Q: The target is a nitroreductase family deazaflavin-dependent oxidoreductase: MMNQIRYFNKRFLNKLLRKLVYLPFGPFALVKHLGRKSGKAYETPIMAFPIQGGFLIALTYGPQVDWYQNVKAAGHCELVWHNKPFVVSQLEAVEPAAAVPLFPQPQRTILKSMGLVHDFVKMSTA

The starting binder is a nanobody, numbered sequentially along its chain: QVQLQESGGGLVQAGGSLRLSCAASGTDISLYTMGWYRQAPGKQREWVAGILTSGVTAYADFVKGRFTISRDNAKNTVFLQMNSLKPEDTAVYYCNRVKRADSDEEYPWGKGTQVTVSS

Predicted complex (target, then binder):
């Protein structure tokens, strides 16, 4: 019973996050990609912040998440940020000491307060 | 009603090239991720390539750089350029919308176009 309640809450939260990524403001973006083995389309909510030449991504669940491994293997993806699509042509890991100062306030303080300062990726846009 | 008409198949020698086309009607393909699939006799239909609405492409591992998917939204048409063809590429080729991982949606299939690669 409790596992089913937590399961339903997780599914509801995921559905809500998918709707929030289409807002013209806030820290959420949507990564669109194709699974190379499954041949299916995936759309994954992430946190993204614009920088010169692309976007800086905080990997809130670390670098071993399925979406990041899939996109890294493919070498490109689509990012929808504030309801605008971008073609991502390159991904590279960024050291926290280099990445954290690039975030504007209040996002930098929020990341530090949530302990999300360990794994960062730069998405270069075409 | 959605209709997909594949064309451009044929008989070709190994190492040869073909360009497949998929004309869609009753739907606007610019709104969807589109893909190419193939089905050899006695095998299940398999994904070959896909193209997102943004133009981002992806390919099954067996393609190994030999095929290129593209789309012309003004003509409501998807293409598959196939180079360096091998006998194992022999199959009926289909286009369709790419199924989302979190969806049970079913999409109609066209008749496909036969590609036969002789050794």
């Amino acid at each position: 019973m409790m596992n089913q309640i937590r399961y339903f809450n997780k599914r509801f939260l995921n559905k809500l996050l998918r709707k929030l990524v289409y807002l013209p403001f806030g820290p959420f973006a949507l990564v669109k990609h194709l699974g190379r083995k499954s041949g299916k389309a995936y759309e994954t909510p992430i946190m993204a912040f614009p920088i010169q030449g692309g976007f800086l991504i905080a990997l809130t669940y670390g670098p071993q998440v399925d979406w990041y491994q899939n996109v890294k293997a493919a070498g490109h993806c689509e990012l929808v940020w504030h309801n605008k699509p971008f073609v991502v042509s390159q991904l590279e890991a960024v050291e926290p000491a280099a990445a954290v100062p690039l975030f504007p306030q209040p996002q930098r303080t929020i990341l530090k307060s949530m302990g999300l300062v360990h794994d960062f990726v730069k998405m270069s846009t075409a | 009603q959605v209709q997909l008409q594949e064309s451009g198949g044929g008989l070709v020698q190994a190492g040869g090239s073909l360009r497949l086309s998929c004309a869609a009607s009753g739907t606007d393909i610019s709104l969807y991720t589109m893909g190419w699939y193939r089905q050899a006799p006695g095998k299940q239909r398999e994904w070959v390539a896909g193209i997102l609405t943004s133009g981002v492409t992806a390919y099954a591992d067996f393609v190994k750089g030999r095929f290129t998917i593209s789309r012309d939204n003004a003509k409501n048409t998807v293409f598959l350029q196939m180079n360096s063809l091998k006998p194992e590429d022999t199959a009926v080729y289909y286009c369709n919308r790419v199924k989302r991982a979190d969806s049970d949606e079913e999409y109609p299939w066209g008749k496909g176009t036969q590609v036969t690669v002789s050794s």

All structures and binding changes here are computed, not measured.

The first trial changes the binder's L to M at position 52 and Y to D at position 107. L52, in CDR2, rests against target K32 and L34; Y107, in CDR3, has no steady contact. Is this likely to make the binder stickier?

A: No, likely unchanged, so the start remains the incumbent. M52 keeps target K32 and trades L34 for H33, suggesting that a flexible hydrophobic substitute fits.

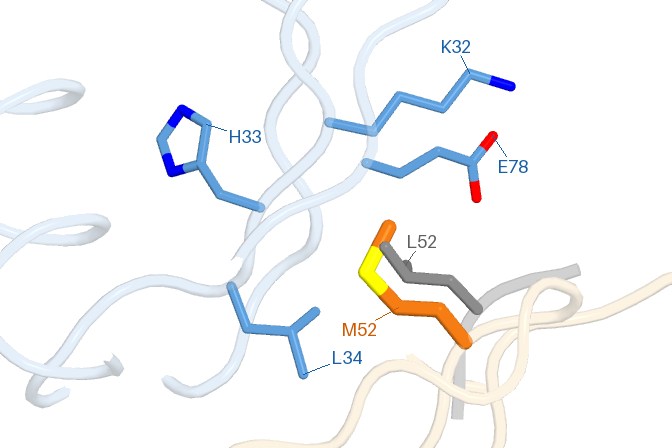
L to M at position 52 near target K32, H33, L34 and E78, with the old side chain gray, the new orange and the target's residues blue. Here and below, any dashes link polar atoms that lie close in one sampled model; the text counts only contacts that most of the models share.

Q: Next come A to Y at position 58 and R to Y at position 100. A58 touches target L34, and R100 forms a salt bridge with target E43. Does this variant gain or lose affinity?

A: It loses predicted affinity. Y58 reaches target H33, L34 and H76, while Y100 touches target A41 and hydrogen-bonds to E43. Losing the charge pair may hurt, but neither mutation is isolated.

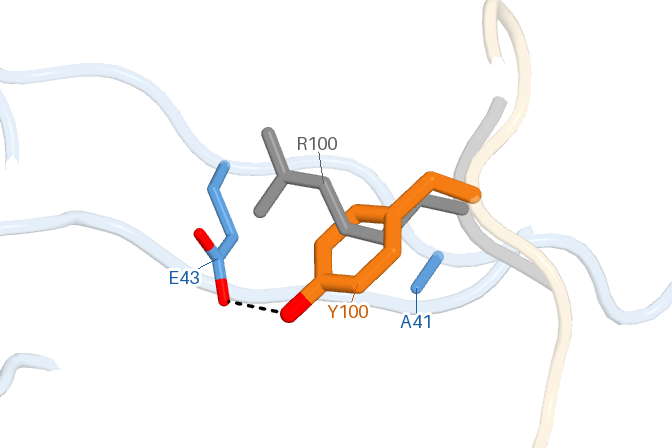
R to Y at position 100 near target A41 and E43, with the old binder laid onto the new pose.

Q: V56 lies against target H76, C77, E78 and V87, and binder Y59 grazes target R36. Do V to F at position 56 and Y to K at position 59 make this binder stickier?

A: No, it is predicted to be less sticky, and it cannot be placed reliably on the target. Phenylalanine may crowd valine's spot, though either mutation could be responsible.

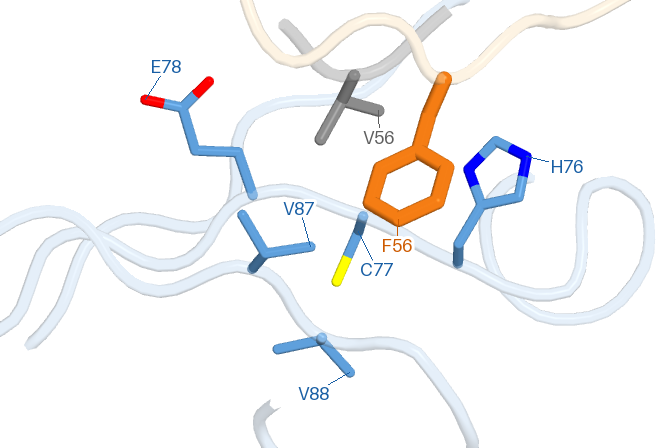
V to F at position 56 near target H76, C77, E78 and V87.

Q: K99 shares a backbone hydrogen bond with target A41. Is K to E at position 99 likely to make the binder stickier?

A: No, likely unchanged, so it is not kept. E99 retains the bond, and binder T57 adds one to target H76. Charge reversal is probably tolerated because this contact uses the main chain.

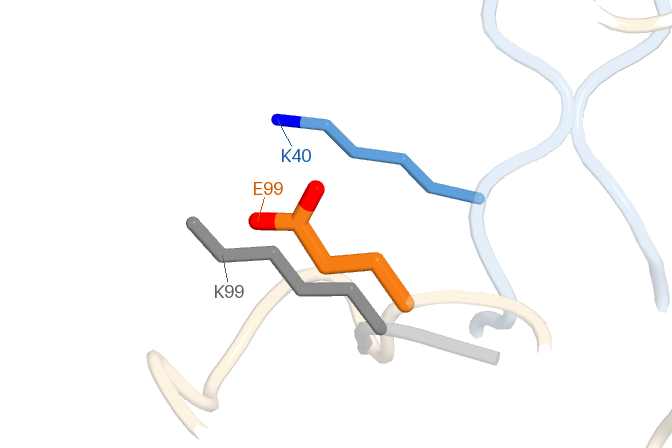
K to E at position 99 near target K40.

Q: Neither S103 nor Y107 in CDR3 steadily touches the target. Tell me whether S to D at position 103 with Y to G at position 107 gains or loses affinity.

A: It loses a great deal of predicted affinity, and no dependable binding arrangement emerges. Direct contacts don't explain this; glycine might loosen the loop, or the added charge might disturb it.

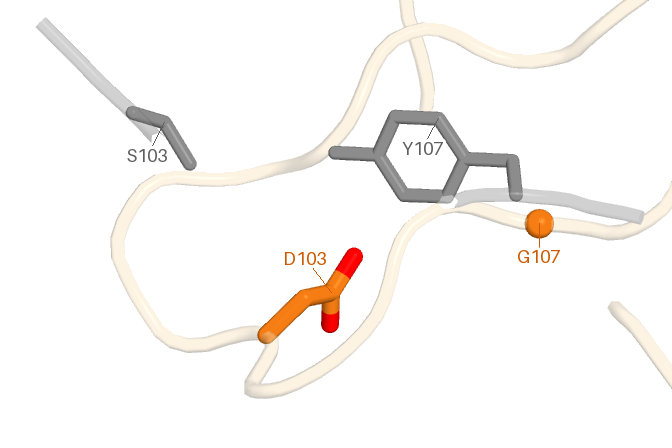
S to D at position 103 and Y to G at position 107, laid onto the earlier design's pose, with no target residue close enough to draw.

Q: S54, in CDR2, touches and hydrogen-bonds to target E78. Does S to L at position 54 make this binder stickier?

A: Yes, it is predicted to be stickier and becomes the incumbent. L54 bonds to target E78 through its backbone and also covers P85, F86 and V87. Binder L52 and G55 gain contacts with target E78 too. Leucine probably buries a hydrophobic patch beyond serine's reach.

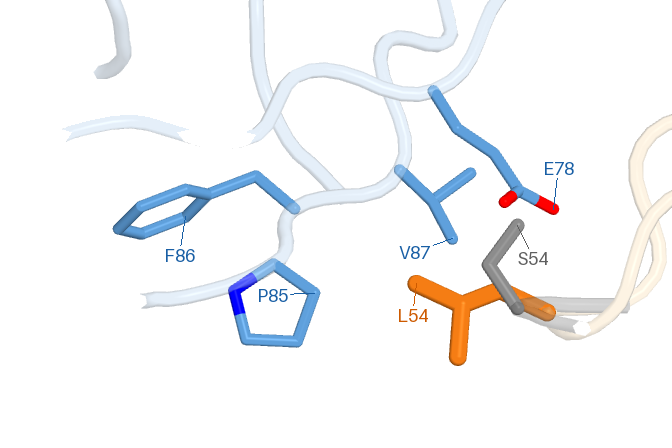
S to L at position 54 near target E78, P85, F86 and V87.

Q: T53 brushes target E78, and binder T57 makes a backbone hydrogen bond to target H76. Are T to F at position 53 and T to L at position 57 likely to make the binder stickier?

A: No, likely far less sticky, with its placement uncertain. Larger hydrophobic residues may distort CDR2, but their separate effects are unknown.

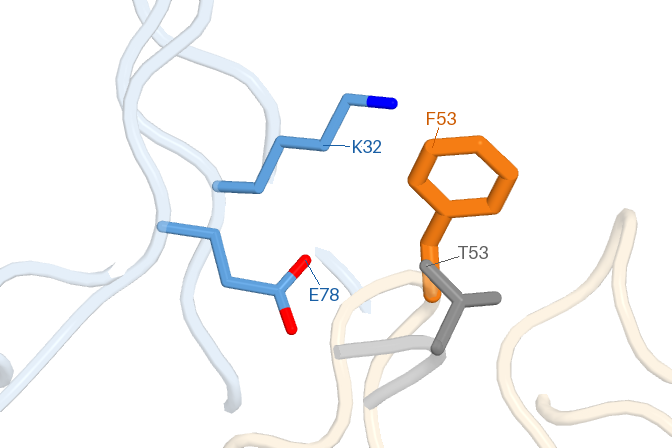
T to F at position 53 near target K32 and E78.

Q: T33, in CDR1, sits against target L34. Does T to V at position 33 gain or lose affinity?

A: Neither; predicted affinity is about the same, and the incumbent stays. V33 only skims target L34 and A41, so threonine's hydroxyl seems to contribute little.

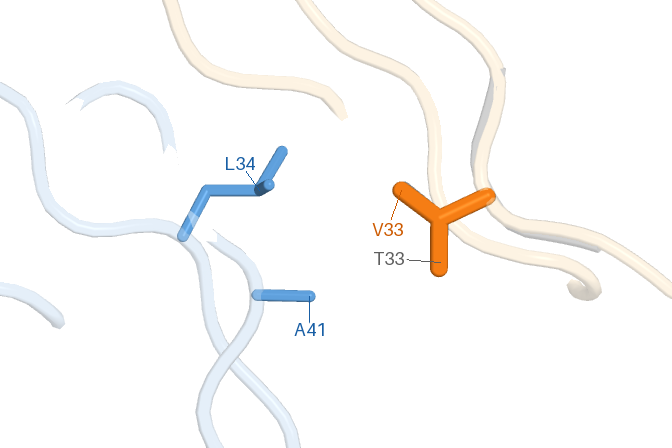
T to V at position 33 near target L34 and A41.

Q: L52 now contacts target K32, L34 and E78. Does L to I at position 52 make this binder stickier?

A: No, it is modelled as far less sticky. I52 touches target K32, H33 and L34 but leaves E78, which also loses its hydrogen bond from binder G55. Branching nearer the backbone may shift the loop.

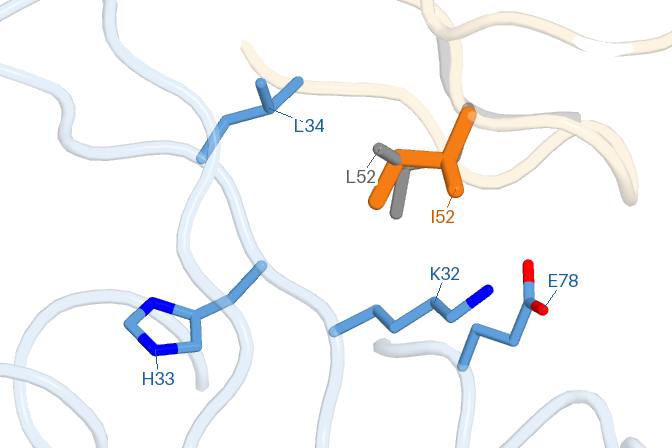
L to I at position 52 near target K32, H33, L34 and E78.

Q: Y59 makes only glancing contact with target R36. Is Y to F at position 59 likely to make the binder stickier?

A: No, likely unchanged, so tyrosine stays. F59 makes the same faint contact, suggesting that the hydroxyl is dispensable.

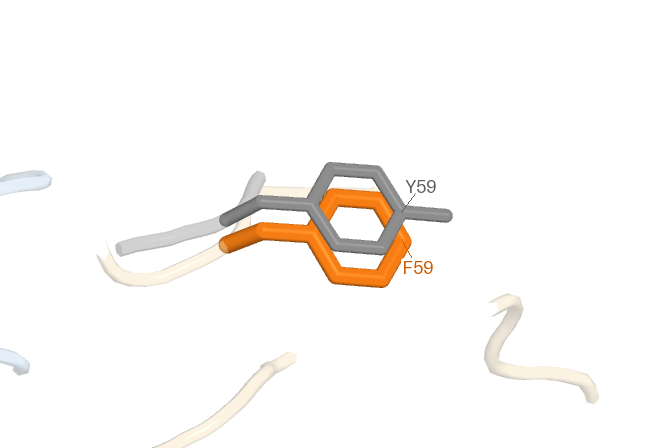
Y to F at position 59, with no target residue close enough to draw.

Q: V56 meets target H76, C77 and E78. Binder A101 touches target K40 and Y42 and pairs backbones with A41. Tell me whether V to T at position 56 with A to T at position 101 gains or loses affinity.

A: Predicted affinity falls sharply. T56 makes only faint contacts, while T101 keeps target Y42 but now hydrogen-bonds to E43 and T44. Binder T57 loses its backbone bond to target H76, and binder D61 its salt bridge to target R36. Added polarity may weaken CDR2 packing, shift CDR3, or both.

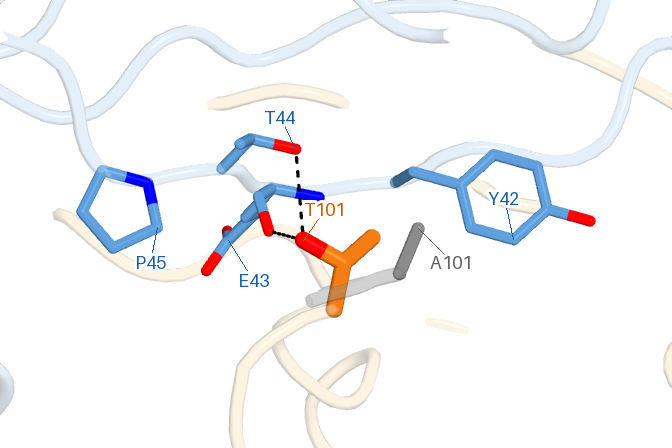
A to T at position 101 near target Y42, E43, T44 and P45, with the old binder laid onto the new pose.

Q: L54 spans target E78, P85, F86 and V87. Does L to V at position 54 make this binder stickier?

A: No, it is expected to be less sticky. V54 touches only target E78 and V87, and the backbone bonds from binder positions 54 and 55 disappear. Valine seems too short to cover the patch.

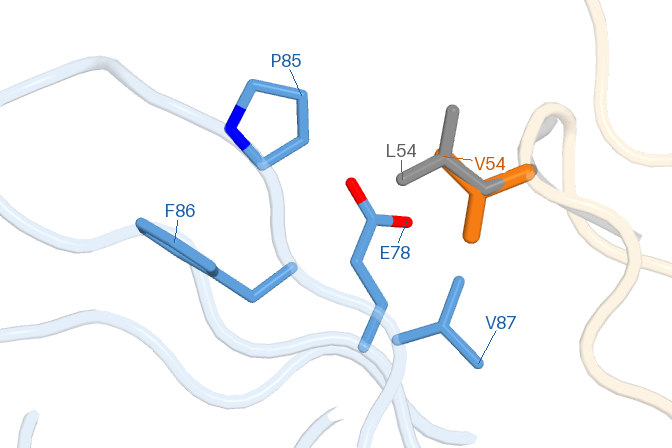
L to V at position 54 near target E78, P85, F86 and V87.

Q: With L52 nestled among target K32, L34 and E78, is L to Y at position 52 likely to make the binder stickier?

A: No, likely much less sticky. The modelled complex is too uncertain to assign contacts, but a rigid ring may be too bulky here.

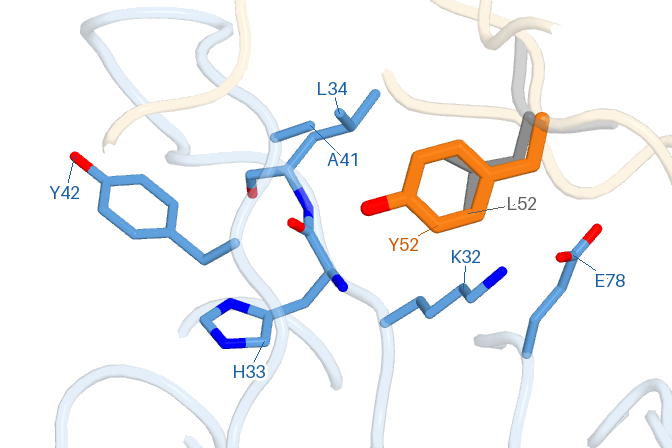
L to Y at position 52 near target K32, H33, L34, A41, Y42 and E78.

Q: Binder K99 pairs backbones with target A41, and binder R100 pairs charges with target E43. Does K to A at position 99 with R to K at position 100 gain or lose affinity?

A: Neither; computed affinity is about the same, and the incumbent stands. A99 keeps the backbone bond and K100 the salt bridge, which probably explains the tolerance.

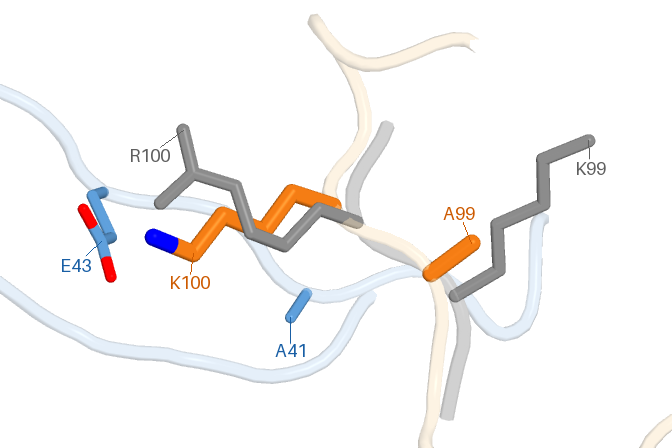
K to A at position 99 and R to K at position 100 near target A41 and E43.

Q: L54 covers target E78 and P85 through V87, while binder A58 touches target L34. Do L to G at position 54 and A to M at position 58 make this binder stickier?

A: No, it is predicted to be far less sticky. G54 retains only the backbone bond to target E78; M58 reaches target L34, R36 and A74. Uncovering the hydrophobic patch is a plausible cause, though methionine may contribute.

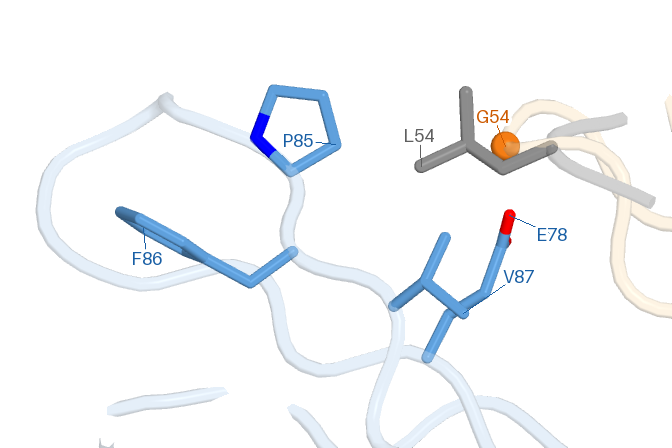
L to G at position 54 near target E78, P85, F86 and V87.

Q: Binder A58 and K99 contact target L34 and A41, respectively. Are A to F at position 58 and K to E at position 99 likely to make the binder stickier?

A: Yes, likely stickier, and both are carried forward. F58 lies against target H33, L34 and A74, and E99 keeps the backbone bond. Binder W47 and V56 gain contacts, although binder G55 and A101 lose theirs with target E78 and K40, respectively. Since E99 alone changes little in the starting binder, the ring's added packing is the likelier cause.

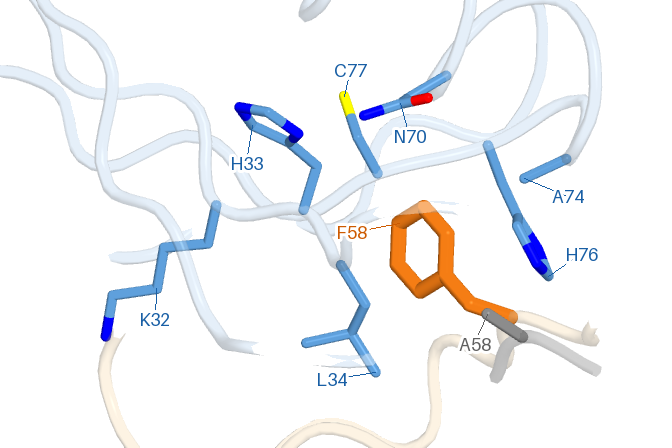
A to F at position 58 near target residues including H33, L34, A74 and H76.

Q: Which design is best overall?

A: The one with S to L at position 54, A to F at position 58 and K to E at position 99. It is predicted to bind far better than the start, with moderate confidence in its interface: QVQLQESGGGLVQAGGSLRLSCAASGTDISLYTMGWYRQAPGKQREWVAGILTLGVTFYADFVKGRFTISRDNAKNTVFLQMNSLKPEDTAVYYCNRVERADSDEEYPWGKGTQVTVSS

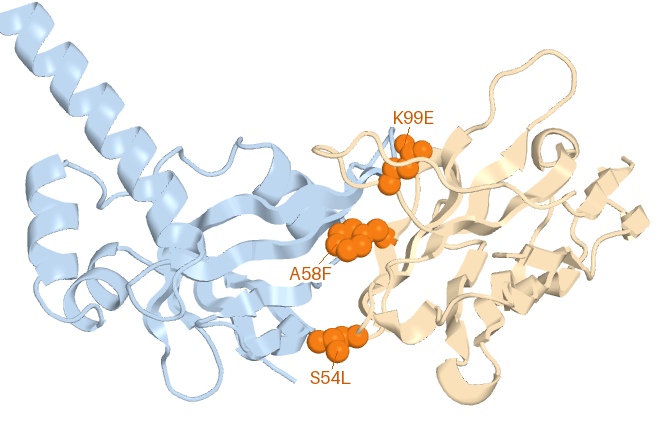
The whole final complex, with the target pale blue, the binder pale orange and the side chains that differ from the start as orange spheres.

Q: What does this target want from a binder?

A: The predictions favor closely fitted hydrophobic side chains in CDR2: leucine at 54 reaching target P85 and V87, phenylalanine at 58 against target L34, leucine or perhaps methionine at 52, and probably valine at 56. Binder W47 adds framework packing, and binder T57 bonds to target H76. In CDR3, they favor backbone pairing with target A41 through positions 99 and 101, and apparently a positive charge at 100 facing target E43. The side chain at 99 can vary.

They disfavor isoleucine or tyrosine at 52 and shorter side chains at 54. Paired mutations also suggest caution at binder positions 53, 56, 57 and 101, and even at 103 and 107, which lack steady target contacts.